The surface this antibody covered had two parts: a stretch of strands bearing aromatic side chains, and a neighbouring helix that mixed greasy and polar ones. It belonged to an archaeal AbrB/MazE/SpoVT family DNA-binding domain-containing protein.

Target sequence: MDVEFLARLQAQNRIQIPVEIRQRFKLKPKEFLEVEVKSLERYDTETFYAKLKPDGRITIPWEIVQVLEIKPGNLLRVRLRAEEE

Starting antibody Fv: VH: DVQLQESGPSLVKPSQTLSLTCSVTGDSKGAKLISWIRKFPGNRLEYMGYVFSSGITKYNPSLKSRISITRDTSKNQYYLDLNSVTTEDTATYYCANLHLEYWGQGTLVTVSA VL: DIVLTQSPATLSVTPGNSVSLSCRASQSVEIYLHWYQQKSHESPRLLIKYAKRRASGIPSRFRGRGRGTRFRLSINSVETEDFGMYFCQQTNETPTTFGGGTKLEIK

In silico complex, binder last:
């Protein structure tokens, strides 16, 4: 899996994974995803691993939020990659 | 890629302040967060804390009363101050970036009368 | 604080043989467990991130596995450059903590 989409940062530093992507790639709750986030305003990029929640969200670690200088409402470019090899 | 180098005194007397500098070169985006880690004799590692380039810090609670981590973004330098040292603070001190991918070479600091 | 217990403390091996190093956490760290190698007179080197992902440039003979509280680092066909200290680190909970290390030495 290697997909890219736009998402707004939500409260508690969460982002929604589109249902179309979750269905297309059969992503399941508790699965860990490799996530790359790009700040569109600063063009900074960071990569982390996050667990998919039952509601289809993932949480961006606080340190990553600070490094990218992003806030709720900011539009982010998100890239998901296969967790397994 | 980013390169890190620790510098400062190798000998500090008890009750004084241990002060170290981490100089960062290379990838200009690679050092937005600098961590300080120390390794005691006997190979025990301790994560001391970090500072963002913005100046926001977070410290290990075990050191909170004695530690200060600061930075000068114009020089791309990051500083560790550890107050009121004892011989138990003798260790090799490292700085490292976000995710601890890049580490400095480390500097041995001995606390001795 | 989450305590990471590494075993064995010292592991003697003949080059060419394979070894497995253990790291146990006092509570679940999910996949947020990383492995470092430190050779004499060198800085720590990131080997494995997130339990099983090799860092850039790490040979495939290094393999990590585990989730939750029990983790292992395997080194297939140990080479002479592999001798040194190995540390695990958890980043699931602040403060981040390290294990006490395993010394890999020549038999």
């Amino acid at each position: 899996m290697d997909v890219e989409f736009l998402a707004r940062l939500q409260a508690q530093n969460r982002i929604q994974i589109p249902v179309e992507i979750r269905q297309r790639f059969k992503l399941k709750p508790k699965e860990f995803l490799e996530v790359e986030v790009k700040s569109l305003e600063r063009y900074d990029t960071e990569t982390f691993y996050a667990k998919l929640k039952p509601d289809g969200r993932i949480t961006i670690p606080w340190e990553i939020v600070q490094v990218l200088e992003i806030k709720p409402g900011n539009l982010l470019r998100v890239r998901l990659r296969a967790e397994e090899e | 890629d980013v390169q890190l180098q620790e510098s400062g005194p190798s000998l500090v007397k008890p009750s004084q302040t241990l002060s170290l500098t981490c100089s960062v070169t290379g990838d200009s985006k690679g050092a937005k967060l600098i961590s300080w880690i120390r390794k005691f004799p006997g190979n025990r590692l301790e994560y001391m804390g970090y500072v963002f380039s913005s100046g926001i810090t977070k410290y290990n609670p075990s050191l909170k009363s004695r530690i200060s981590i600061t930075r000068d973004t114009s020089k791309n330098q990051y500083y560790l101050d550890l107050n009121s040292v004892t011989t138990e603070d003798t260790a090799t001190y490292y700085c490292a970036n976000l995710h601890l991918e890049y580490w400095g070479q480390g500097t041995l600091v001995t606390v001795s009368a | 604080d989450i305590v990471l217990t590494q075993s064995p403390a010292t592991l003697s091996v003949t080059p060419g043989n394979s070894v497995s190093l253990s790291c146990r956490a006092s509570q679940s760290v999910e996949i947020y467990l990383h492995w470092y190698q430190q050779k004499s007179h060198e800085s720590p080197r990131l080997l494995i991130k997130y339990a099983k992902r090799r860092a850039s440039g790490i040979p495939s003979r290094f393999r990590g596995r585990g989730r939750g509280t029990r983790f292992r680092l395997s080194i297939n066909s140990v080479e002479t450059e592999d001798f040194g200290m190995y540390f695990c680190q958890q980043t699931n909970e602040t403060p981040t903590t390290f294990g006490g290390g395993t010394k890999l030495e020549i038999k």

All structures and outcomes here were computed, not measured. Numbering runs sequentially along each chain, without an antibody scheme.

At the start, the light chain lay against the target's strand residues F32 and Y49, while the heavy chain covered its helix at W62, E63, Q66 and V67 and paired lysines with its D44. Each candidate was built on the incumbent, the best design so far.

The first candidate combined heavy-chain F52W with light-chain I31K and Y50W, and its predicted hold on the target loosened sharply. Heavy-chain F52 had rested on the helix, light-chain I31 on target F32 and Y49, and light-chain Y50 on target Y49. No reliable pose emerged, so crowding by the tryptophans or a charge on the aromatic patch were only possible explanations.

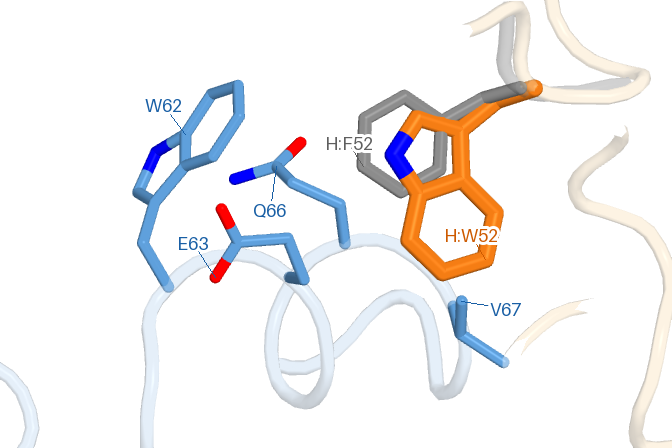
Heavy-chain F52W, laid onto the earlier pose beside target W62, E63, Q66 and V67, with the old side chain gray, the new one orange and target residues blue. These views use one predicted model apiece and draw its polar contacts as dashes; the description keeps to bonds found in a majority of the models.

For light-chain E30W, predicted binding stayed about level with the incumbent's. This CDR-L1 position lost its salt bridge to target K51 but still leaned on target F32. The large ring may have made up for the missing charge pair.

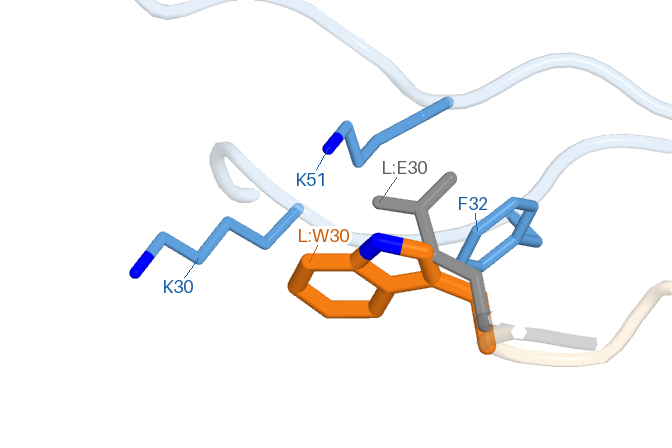
Light-chain E30W near target K30, F32 and K51.

Carrying heavy-chain F52Y and light-chain E30Q and I31W, the binder was expected to attach far less firmly. The substitutions added a hydroxyl by the helix, removed the charge facing target K51 and put bulk against the aromatic patch. The complex could not be modelled with confidence, leaving the cause open.

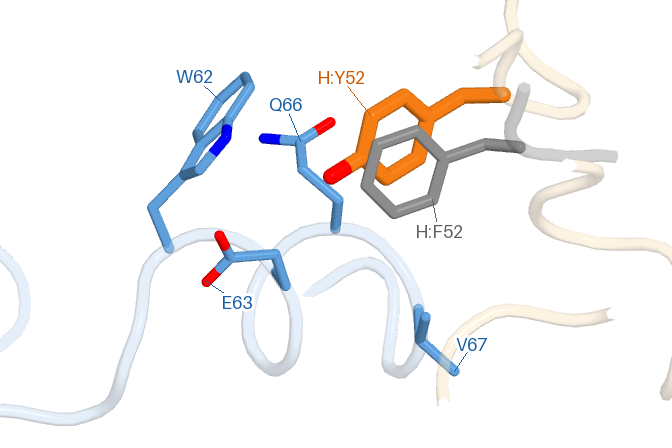
Heavy-chain F52Y with target W62, E63, Q66 and V67.

Heavy-chain Y50E with light-chain Y32L and Y50S was predicted to weaken the complex. Heavy-chain Y50 had packed against target W62 and E63 and hydrogen-bonded to the latter; glutamate instead set one negative charge beside another, although heavy-chain K58 picked up a salt bridge to E63. Light-chain L32 lost steady contact with the target, while S50 still reached target Y49. Repulsion and lost packing could both have contributed.

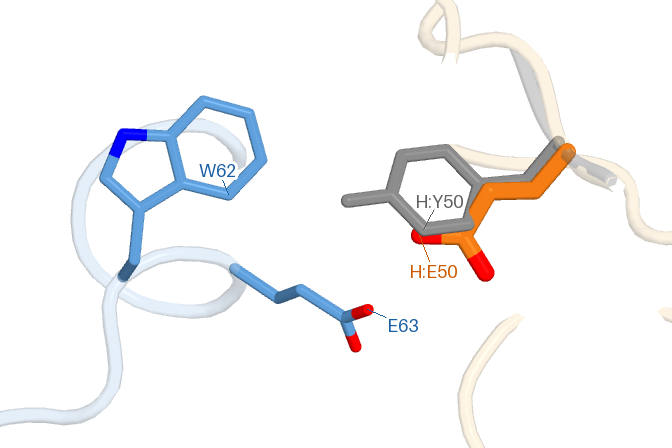
Heavy-chain Y50E beside target W62 and E63.

With heavy-chain K32R, the modelled hold was essentially unchanged. Arginine in this CDR-H1 position kept the salt bridge to target D44 and the contact with V67, and added a hydrogen bond to the V67 backbone. It also remained near the positive target R42. Either long, basic side chain seemed to serve.

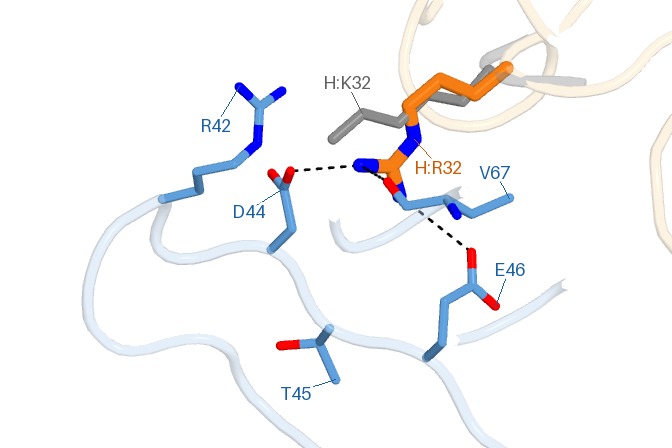
Heavy-chain K32R among target R42, D44 and V67.

For heavy-chain L33N with light-chain Y32L and Y50I, predicted binding deteriorated. Heavy-chain position 33 gave up its packing on target E63 and only grazed V67. The new light-chain residues still met target F32 and Y49, but the backbone hydrogen bond from Y32 was gone. Light-chain I31 and R53 also stopped packing against target Y49, and R67 left target F32, suggesting a wider loosening over the strands.

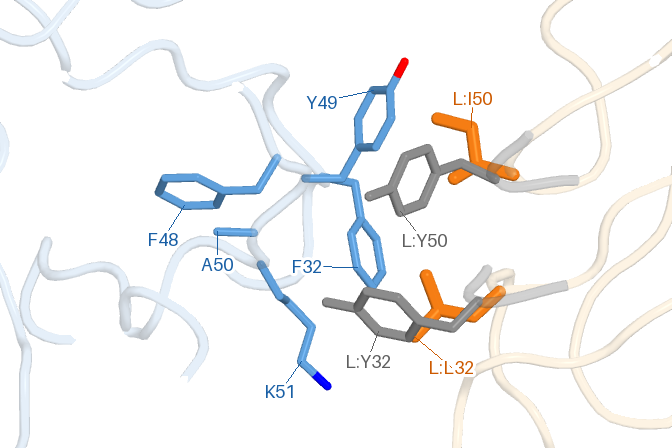
Light-chain Y32L and Y50I facing target F32 and Y49.

Carrying heavy-chain S53Y and light-chain Y32F and R53K, the binder was predicted to attach more firmly, and this candidate became the incumbent. Light-chain F32 stayed against target F32 without the tyrosine's hydrogen bond to the target Y49 backbone. In CDR-L2, K53 traded the arginine's contacts with target Y49, E83 and E84 for a salt bridge to E34. Heavy-chain position 53 made no lasting contact before or after. The new charge pair was a plausible contributor, but no substitution was tested alone.

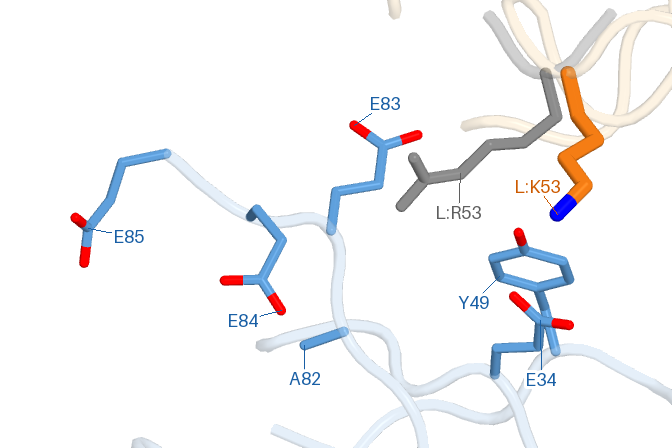
Light-chain R53K near target E34, Y49, E83 and E84.

Light-chain E30R was expected to weaken the complex. Arginine kept the packing against target F32 but lost the salt bridge to K51. Tryptophan had lost the same bridge at no clear cost in the earlier design, so the trouble may have been bringing a positive charge toward that lysine.

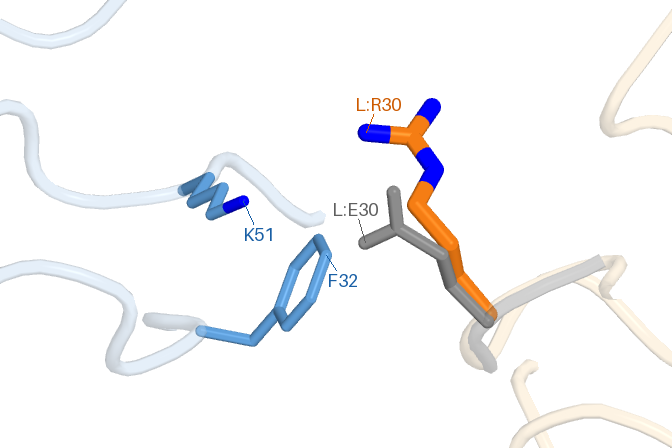
Light-chain E30R beside target F32 and K51.

With light-chain E30S, I31A and F32L, the predicted hold loosened greatly. Serine only brushed target F32 and K51, alanine kept target F32 but lost Y49, and leucine scarcely reached target F32. Shrinking these adjacent CDR-L1 side chains together probably left the aromatic patch poorly covered.

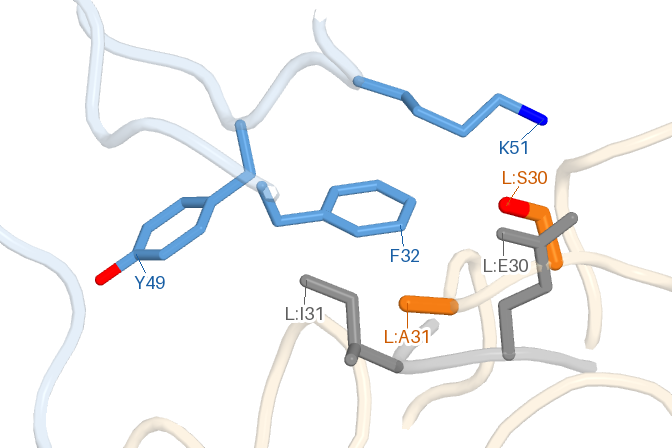
Light-chain I31A and E30S with target F32, Y49 and K51.

For heavy-chain F52L, predicted binding improved, making this the new incumbent. In CDR-H2, phenylalanine had touched target W62, E63, Q66 and V67, whereas leucine touched only Q66. Meanwhile, heavy-chain L33 regained its packing on target E63. The smaller side chain may have let its neighbours settle against the helix, though the contacts alone did not fully explain the gain.

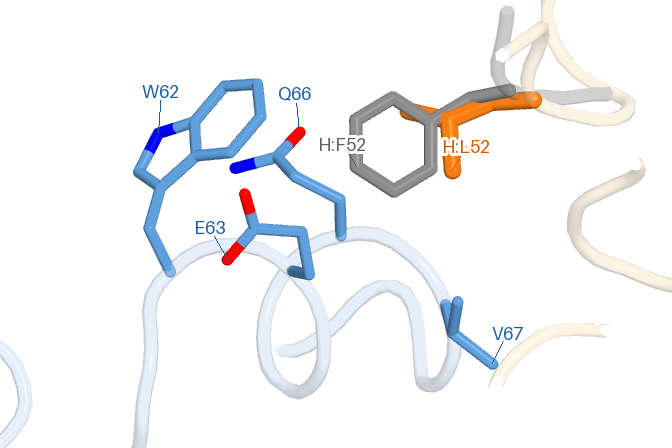
Heavy-chain F52L against target W62, E63, Q66 and V67.

Carrying heavy-chain Y50N and L98K and light-chain Y50N, the binder was expected to attach much less firmly. The tyrosines had engaged target E63 and Y49, and L98 in CDR-H3 had rested on target V67. Swapping all of them for polar or charged residues plausibly stripped packing from both parts of the site, but there was no trustworthy pose to inspect.

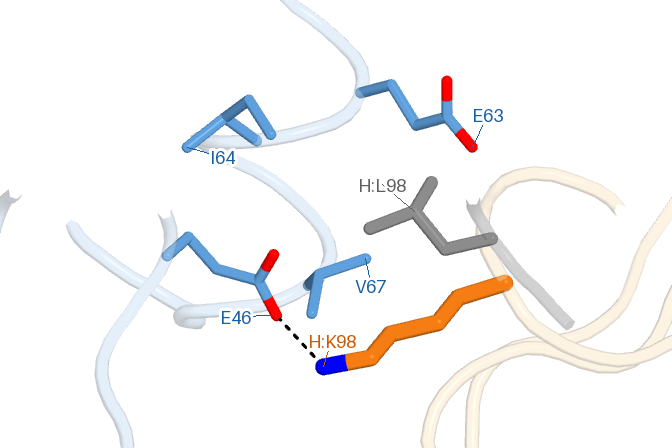
Heavy-chain L98K near target E46, E63, I64 and V67.

Heavy-chain K32Y and I56T with light-chain K53I were predicted to weaken the complex severely. The lysines had formed salt bridges to target D44 and E34, which neither replacement could make, while I56 had only skimmed target W62 and Q66. Lost charge pairing was a reasonable suspect, although the placement of this candidate was too uncertain to confirm it.

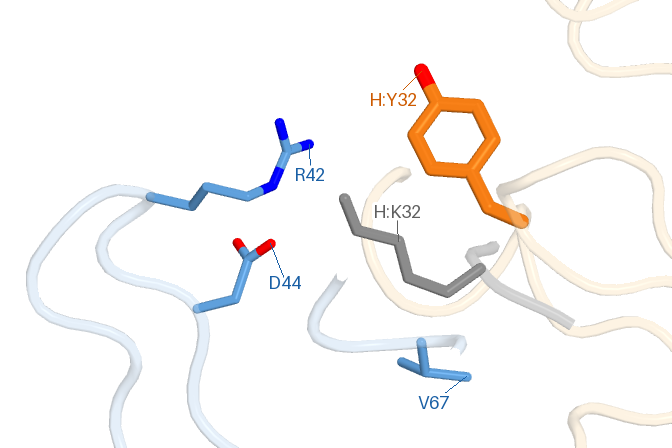
Heavy-chain K32Y, laid onto the earlier pose beside target R42, D44 and V67.

With light-chain I31F, F32W and Y50I, the modelled hold was far looser. All three positions had lain against target F32 or Y49, and no dependable pose was found afterwards. The larger CDR-L1 rings may have overfilled the space, but their effect could not be separated from the loss of the CDR-L2 tyrosine.

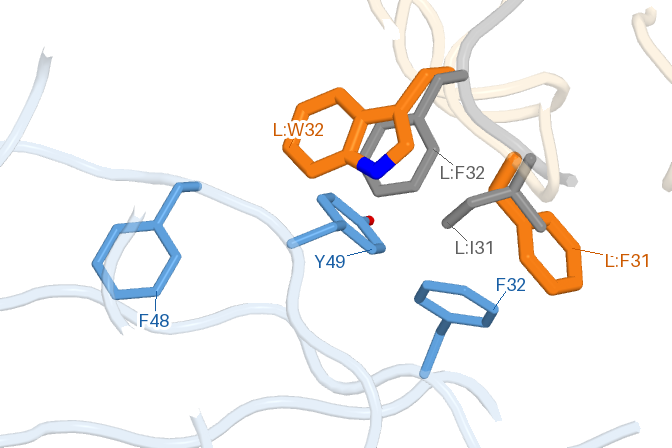
Light-chain F32W and I31F, laid onto the earlier pose near target F32, F48 and Y49.

For heavy-chain L33S, predicted binding declined. Serine lost the packing on target E63 and made only glancing contact with V67. Heavy-chain K32 and L98 also came away from V67, though I56 gained contact with target Q66. Leucine thus appeared to help seat the surrounding loops on the helix, consistent with the earlier asparagine candidate.

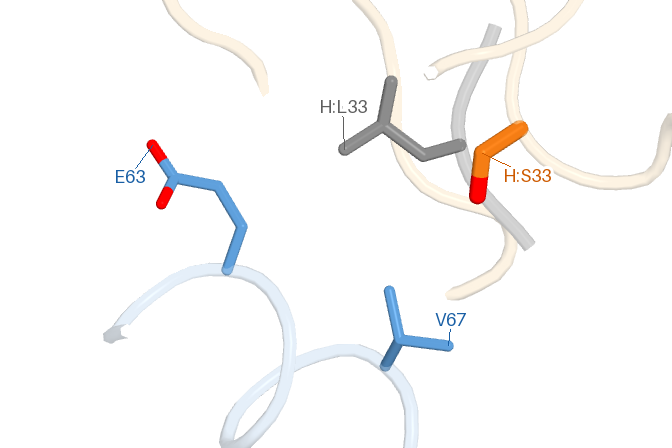
Heavy-chain L33S with target E63 and V67.

Carrying heavy-chain H99N, the binder was expected to attach about as firmly as the incumbent. This CDR-H3 histidine had hydrogen-bonded to target E46 and the T47 backbone, while asparagine hardly reached T47. Those bonds apparently added little, perhaps because water can satisfy such groups equally well.

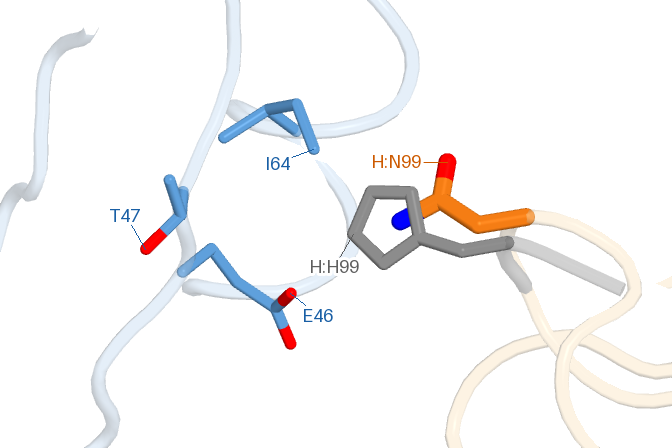
Heavy-chain H99N near target E46, T47 and I64.

Heavy-chain L98I with light-chain E30N and I31V was predicted to weaken the complex. Isoleucine kept target V67 and added E63. Asparagine and valine both stayed on target F32, but the former lost the salt bridge to K51 and the latter lost Y49. These light-chain losses may have outweighed the added heavy-chain contact.

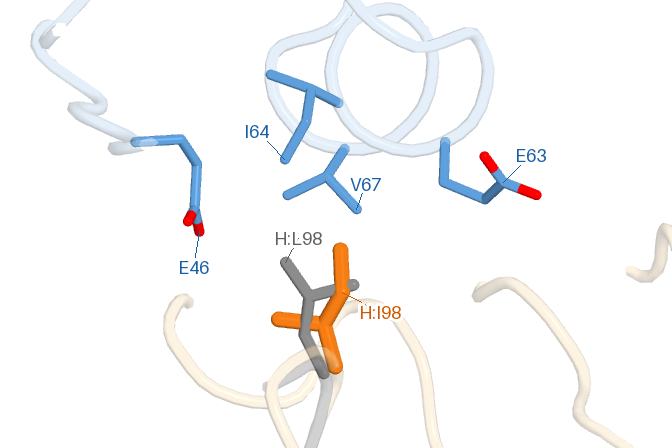
Heavy-chain L98I among target E46, E63, I64 and V67.

The best design overall carried heavy-chain F52L and S53Y and light-chain Y32F and R53K. Its predicted binding was far better than the starting antibody's, with moderate confidence in the modelled interface.

Final design: VH: DVQLQESGPSLVKPSQTLSLTCSVTGDSKGAKLISWIRKFPGNRLEYMGYVLYSGITKYNPSLKSRISITRDTSKNQYYLDLNSVTTEDTATYYCANLHLEYWGQGTLVTVSA VL: DIVLTQSPATLSVTPGNSVSLSCRASQSVEIFLHWYQQKSHESPRLLIKYAKKRASGIPSRFRGRGRGTRFRLSINSVETEDFGMYFCQQTNETPTTFGGGTKLEIK

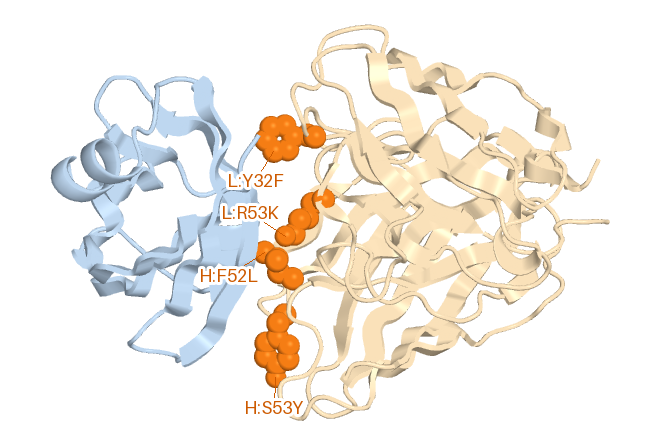
The final complex, with the target pale blue, the binder pale orange and side chains that differ from the start as orange spheres.

On the target's F32 and Y49, the predictions favored close-fitting hydrophobic cover: isoleucine at light-chain 31, phenylalanine at 32 and tyrosine at 50. Candidates that shrank or enlarged this group fared worse, though always with several substitutions at once. On the helix, they favored leucine at heavy-chain 33 and 52, the preferences best supported by single substitutions. The best design also kept heavy-chain Y50 on target E63 and L98 on V67.

Around that packing, the predictions favored complementary charges: lysine or arginine at heavy-chain 32 for target D44, and, less certainly, lysines at light-chain 53 for E34 and heavy-chain 58 for E63. Light-chain 30 accepted glutamate or tryptophan, and heavy-chain 99 tolerated losing its hydrogen bonds. The choices to avoid were a positive charge facing target K51, a small polar residue at heavy-chain 33 and, probably, a negative charge facing target E63.